# Molecular recognition of NADH-quinone oxidoreductase subunit C by a minibinder

Target, NADH-quinone oxidoreductase subunit C: MAELYKIQNFVAIEPAQLIEKVQDLKAEGYRLGQACCTKVSEGFEIIYSFDKDHTLLNLKLSIPEEEEIMSITGVYWPAFIYENEMQDLFGVKFKHMALNYGGNFFKVSKATPWNPKD

Starting binder: HSDDAEEELRDYLAKIIEDIRERIDDDDLDEYLQELFDRIEEAYENGDYDEAARLIVQWYFYFTYYYLPPYRRYRNNPEFEIIDIEFRFPR

In silico complex, binder last:
Amino acid sequence: MAELYKIQNFVAIEPAQLIEKVQDLKAEGYRLGQACCTKVSEGFEIIYSFDKDHTLLNLKLSIPEEEEIMSITGVYWPAFIYENEMQDLFGVKFKHMALNYGGNFFKVSKATPWNPKD
Amino acid sequence: HSDDAEEELRDYLAKIIEDIRERIDDDDLDEYLQELFDRIEEAYENGDYDEAARLIVQWYFYFTYYYLPPYRRYRNNPEFEIIDIEFRFPR
């Protein structure tokens, strides 16, 4: 049972391609494994990680900090977990997120603590 | 309207529970994740959908932390230091 998900592929996409790409992956039998966000100088780098046959396919996209991104929760239901995390911790702006906790997913000592402004 | 919101939550969670079940069946995950899934199912069957959602989040965070390559945003990542974050669910 050691490393189930050790083989990885990365595909850079534009934010406008996200929904079509995840719909294609769903139709191909991919499962959502995780999603993550990194604060970078010009905004956010977001990675959605999918798996099939224990191989990871990572969709990587970059967005300016104030840009809205379409939620994938309409295609992959577990995404609400990671999208609420990104919203609470970084302030990523999602459109059409299912099961949106409105910034109350985590208890934090200050708003968007992983995107400090002052 | 509250009946519609609860039904929507119930239906949404059912889809996620099936996704977890399929992954457990396919991947031979450890006993902790299997036991946590049993707790998810019990909460869901009892109609405690807030608890079921909380446990689902714990399930995925554990799975991500132990089974997937570390694209971590907080532990061991020098760009992030979150001292006061506690995991909570809305009531």

All structures and binding outcomes here were predicted by computation, and none was measured.

Design 1. R23D+F80I was made in the starting binder, the initial reference. In helix 1, binder R23 had hydrogen-bonded to target Y5 and the L32 backbone and paired with D51, despite the like charge of nearby R31. Binder loop residue F80 had rested on target W114. The mutant was classified by prediction as strongly affinity-reducing. D23 formed a salt bridge with target R31, and I80 touched target P113 and W114. One new charge pair probably could not replace the arginine's network.

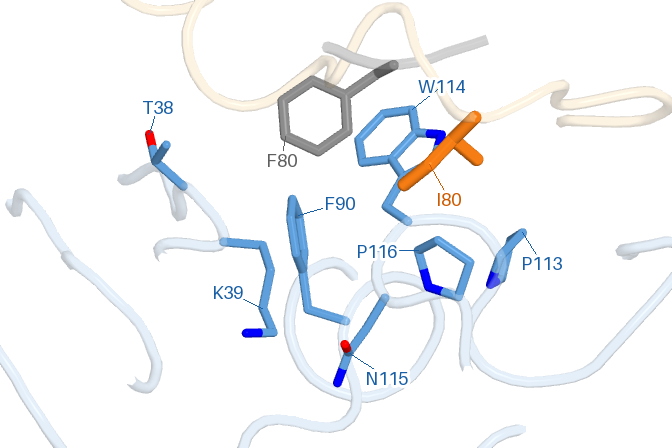
F80I near target F90, P113 and W114, with the old side chain gray, the new one orange and target residues blue. Here and below, any dashes link polar atoms that lie close in one sampled model; the description keeps to bonds found in a majority of the models.

Design 2. F61R+Y71K replaced a helix 3 ring lying against target I81, Y82, E85 and F106, and a loop tyrosine that touched target C36 and hydrogen-bonded to N58. The modeled complex was destabilized. R61 kept only target F106, and K71 grazed target Q34. Flexible, charged chains appeared to be poor substitutes for these rings.

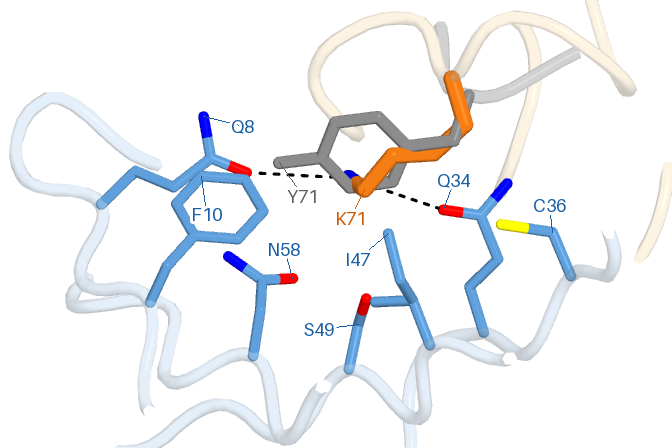
Y71K near target Q34, C36 and N58.

Design 3. V57K+F80E altered a helix 3 valine seated on target I81 and F105, and the ring on target W114. This binder was predicted to grip far worse than the reference. K57 retained only target F105, and E80 found no stable partner, suggesting that these nonpolar surfaces accommodated charge poorly.

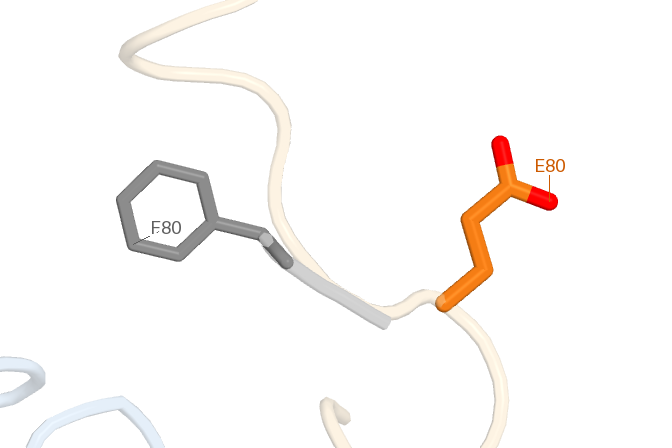
F80E, with the old binder superimposed on the new pose and no target residue close enough to draw.

Design 4. In D27N+I56N+F63W, the loop aspartate had hydrogen-bonded to target Y5 and H54 and paired with R31. In helix 3, the isoleucine had skimmed target I81 and the phenylalanine had touched target Y5. Predicted affinity went sharply down. The binder could not be placed reliably, so contacts offered no explanation.

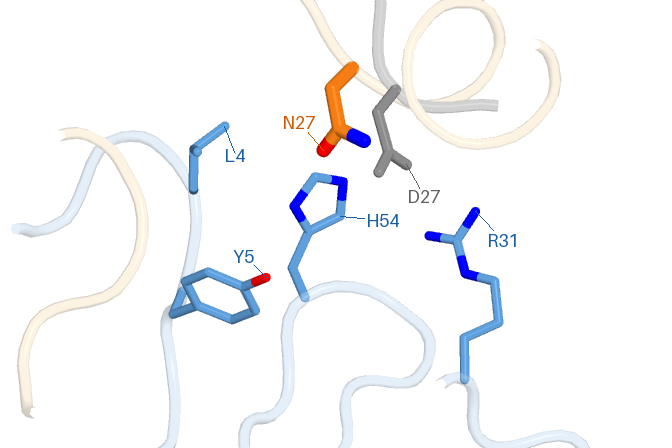
D27N near target Y5, R31 and H54.

Design 5. K15E+F61L changed a helix 1 lysine lying on target W77 and the ring among target I81, Y82, E85 and F106. The predicted interaction suffered greatly. E15 stayed on target W77 and added a hydrogen bond, but L61 only brushed target E85, and binder Y12 lost its bond to the W77 backbone. As in design 2, lost aromatic packing at position 61 was a plausible cause.

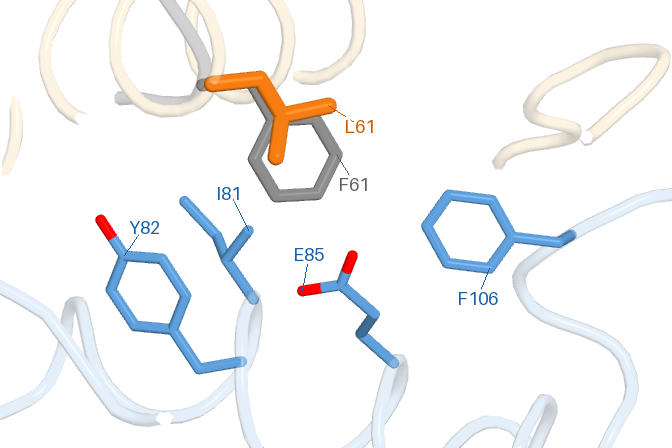
F61L near target I81, Y82, E85 and F106.

Design 6. E22V+Y60N+I82F changed two residues without steady contacts and helix 3 residue Y60, which had covered target P78, I81 and Y82. The prediction classed it as strongly affinity-reducing. No dependable binding mode emerged. Loss of the broad tyrosine ring was a likely but unisolated cause.

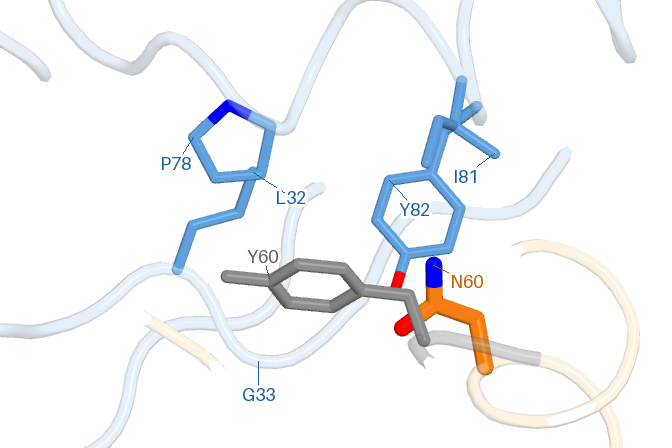
Y60N near target P78, I81 and Y82.

Design 7. In Y12N+R73K+F80L, the helix 1 tyrosine had lain among target W77, F80, A98 and L99, bonding to the W77 backbone. The loop arginine had engaged the target's A35 backbone, C36 and E85, and the phenylalanine had met target W114. When modeled, the complex was destabilized. N12 touched only target W77, K73 scarcely reached target W114, and L80 stayed on it. The losses at positions 12 and 73 probably mattered most; keeping a positive charge did not keep the salt bridge.

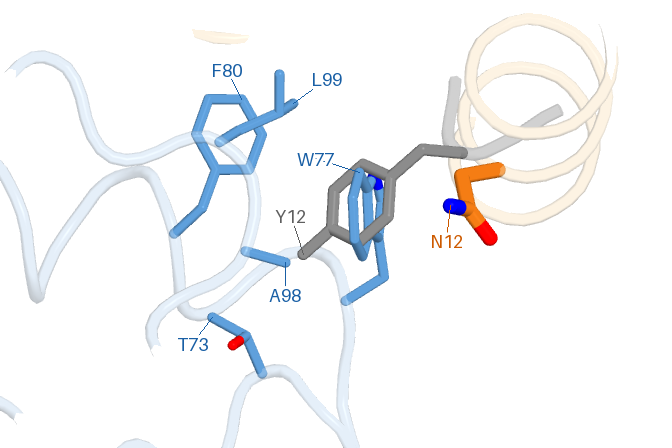
Y12N near target W77, F80, A98 and L99.

Design 8. Y60D+P69D replaced the ring over target P78, I81 and Y82 and a loop proline against target Q8 and L56. The expected grip was far worse, and no reliable complex was obtained. Carboxylates are costly to bury, and removing proline may also have loosened the loop.

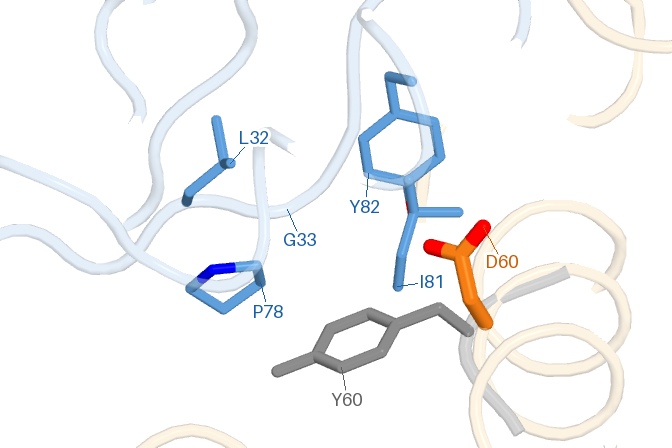
Y60D near target P78, I81 and Y82, with the variant superimposed on the earlier pose.

Design 9. In I16T+R75P+I85L, helix 1 residue I16 had touched target W77, P78 and F80, loop residue R75 had lacked a steady partner, and strand residue I85 had met target F106. Predicted affinity went up, and this design became the reference. T16 kept only target P78, P75 reached target W114, and L85 stayed on target F106. Binder R72 gained a salt bridge with target E85 and binder D19 met target P78, although binder D26 lost its bridge to target R31. Proline may have steadied the loop, but no mutation could be credited alone.

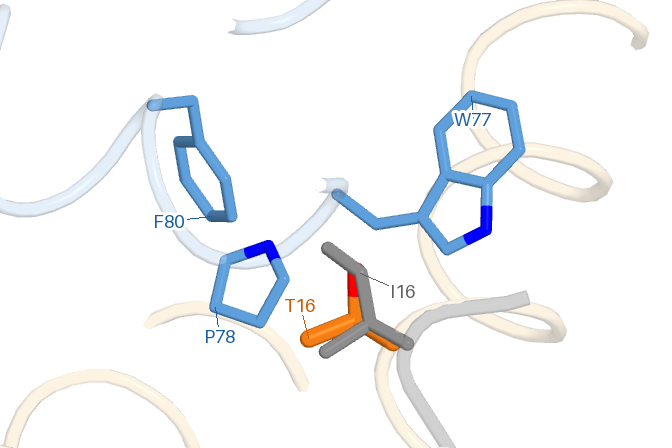
I16T near target W77, P78 and F80.

Design 10. Y74D+F80L changed two loop rings. In the new reference, the first lay on target E85, F90 and W114, and the second on target K110, P113 and W114. The computed interaction suffered badly. D74 held no steady contact, and L80 moved to target L89. Uncovering target W114, and placing an acid near target E85, probably both contributed.

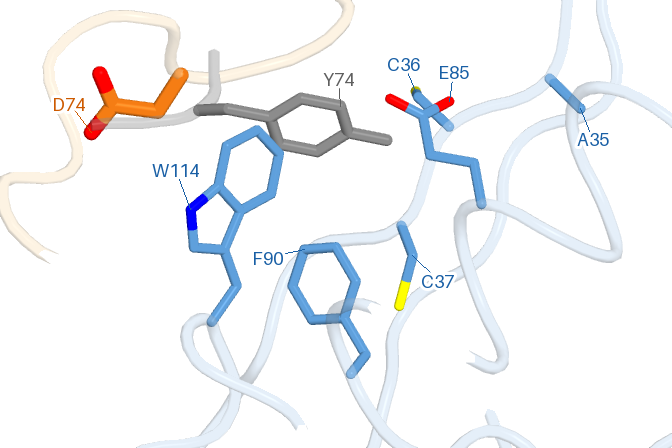
Y74D near target E85, F90 and W114.

Design 11. F63N+T64L altered helix 3 neighbors, the first lightly touching target L4, Y5 and G33, the second resting on target Q34. The pair was predicted to be strongly affinity-reducing. The binder's position became uncertain, so crowding by the larger leucine remained only a conjecture.

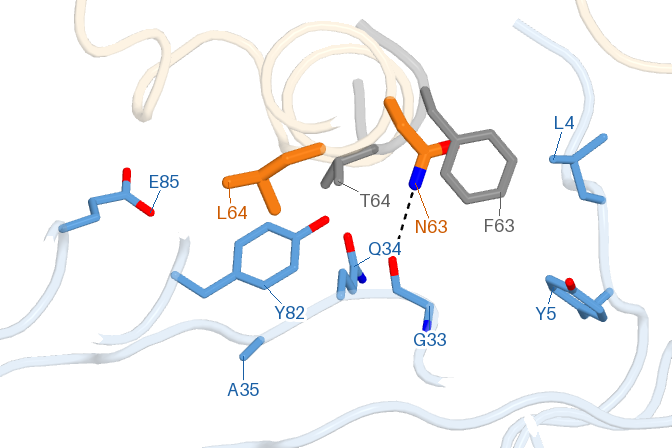
F63N+T64L near target L4, Y5, Q34 and Y82.

Design 12. Y60D+F63H+F80Y replaced three rings, which respectively covered target P78 and I81, skimmed L4, Y5 and G33, and met K110, P113 and W114. The modeled complex was greatly destabilized, with no trustworthy arrangement. Designs 6 and 8 had behaved alike, pointing to the shared loss of binder Y60.

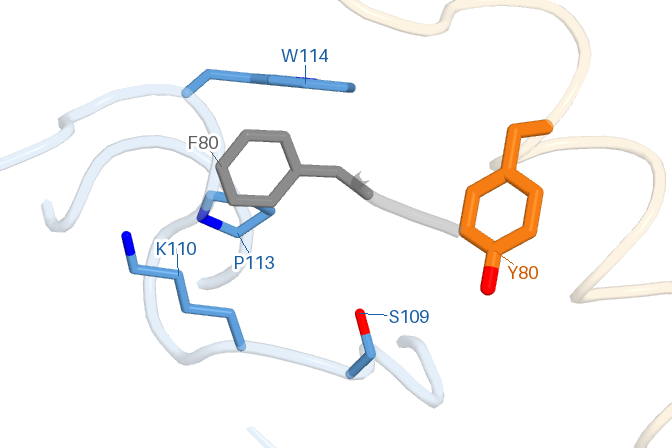
F80Y near target K110, P113 and W114, with the variant superimposed on the earlier pose.

Design 13. R72K+F87L changed two loop residues. The arginine had lain along target Q34, C36 and Y82 and paired with E85, while the phenylalanine had no steady contact in this reference. The binder was predicted to grip worse. K72 disengaged, and L87 grazed target F105. Lysine apparently could not reproduce the reach and flat, hydrogen-bonding tip of arginine.

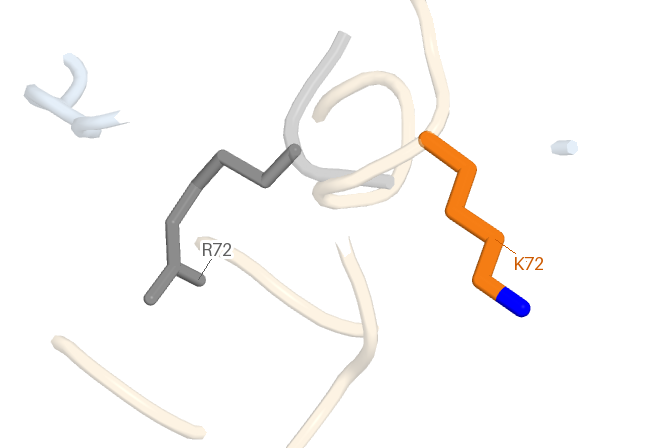
R72K, with the old binder superimposed on the new pose and no target residue close enough to draw.

Design 14. D27M+F87Y replaced the aspartate paired with target R31 and the same unengaged phenylalanine. Computed affinity went down. The binder shifted, M27 met target L4, Y87 stayed free, and binder R23 lost its hydrogen bond to target Y5. The lost salt bridge may have helped position the binder.

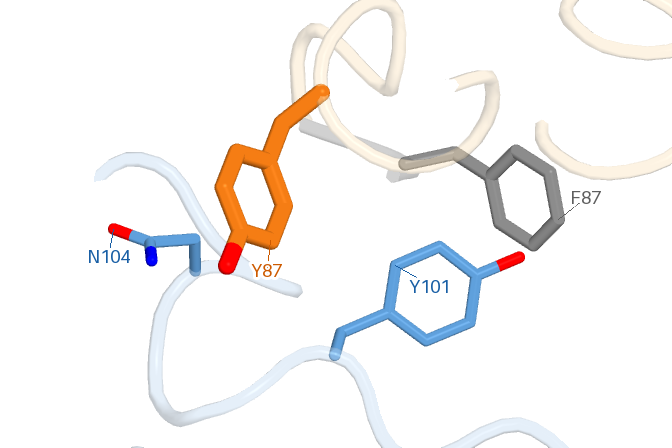
F87Y near target Y101 and N104, with the old binder superimposed on the new pose.

Design 15. In F63L+L68H+R88N, binder F63 had skimmed target L4, Y5 and G33, loop residue L68 had fitted against target Y5, G33 and Q34, and binder R88 had lacked a partner. The predicted interaction suffered severely, and no reliable placement remained. A polar ring may have fitted the leucine's site poorly.

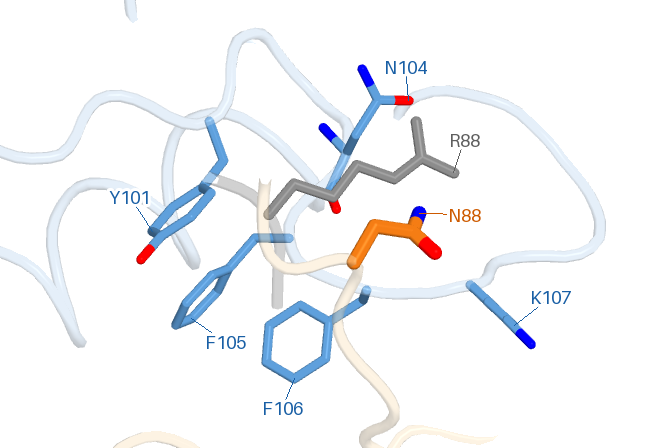
R88N near target Y101, N104 and F105, with the variant superimposed on the earlier pose.

Design 16. E86N+R88K changed the loop after the binder's strand, where the glutamate had formed a salt bridge with target K107 and the arginine had no steady contact. It was classified by prediction as affinity-enhancing and became the reference. N86 still touched target K107, hydrogen-bonded to the N104 backbone and paired main chains with F105, while K88 only brushed target Y101. Binder D84 gained a backbone bond to target K107, and binder I82 met target L89. Extended strand pairing probably outweighed the lost salt bridge.

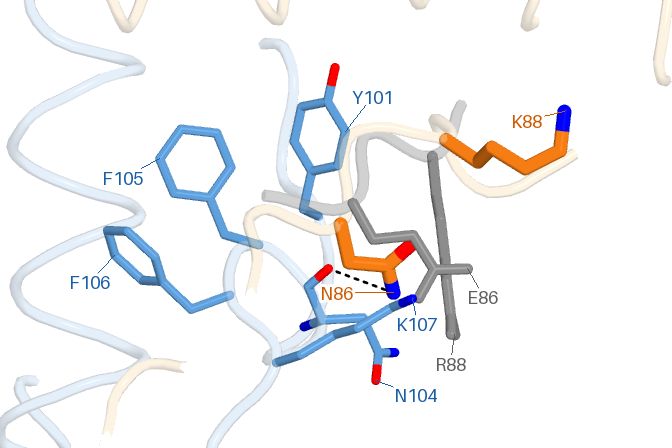
E86N+R88K near target Y101, N104, F105 and K107.

Design 16 was the best overall, carrying I16T+R75P+I85L+E86N+R88K. It had a confidently modeled interface and was predicted to bind far better than the start.

Final binder: HSDDAEEELRDYLAKTIEDIRERIDDDDLDEYLQELFDRIEEAYENGDYDEAARLIVQWYFYFTYYYLPPYRRYPNNPEFEIIDLNFKFPR

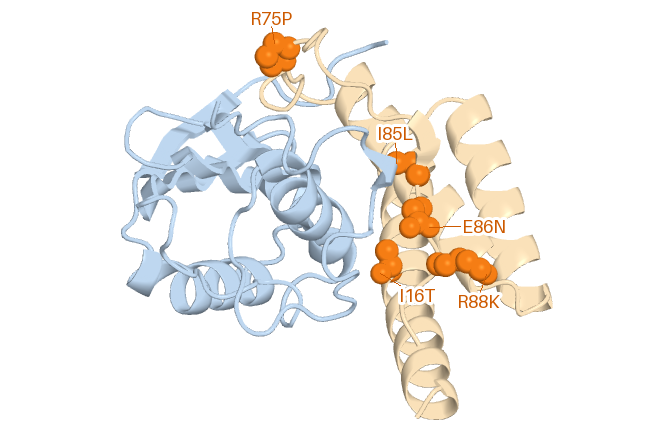
The final complex, with the target pale blue, the binder pale orange and side chains differing from the start as orange spheres.

No mutation was tested alone, so the preferences at each position were inferred. The predictions favored aromatic binder residues on the target's nonpolar patches: Y12 by target W77 and L99, Y60 and F61 over target I81, and Y74 and F80 around target W114. They also favored keeping binder V57, T64, L68 and P69 for close packing, with R23 facing target D51, D27 facing target R31, and arginine rather than lysine at 72 and 73. Proline at binder position 75 and asparagine at 86 accompanied the predicted gains, the latter with more backbone pairing along target F105 to K107. The predictions disfavored shrinking the interface rings, putting charged or small polar groups on nonpolar surfaces, and giving up the salt bridges to target D51, R31 and E85.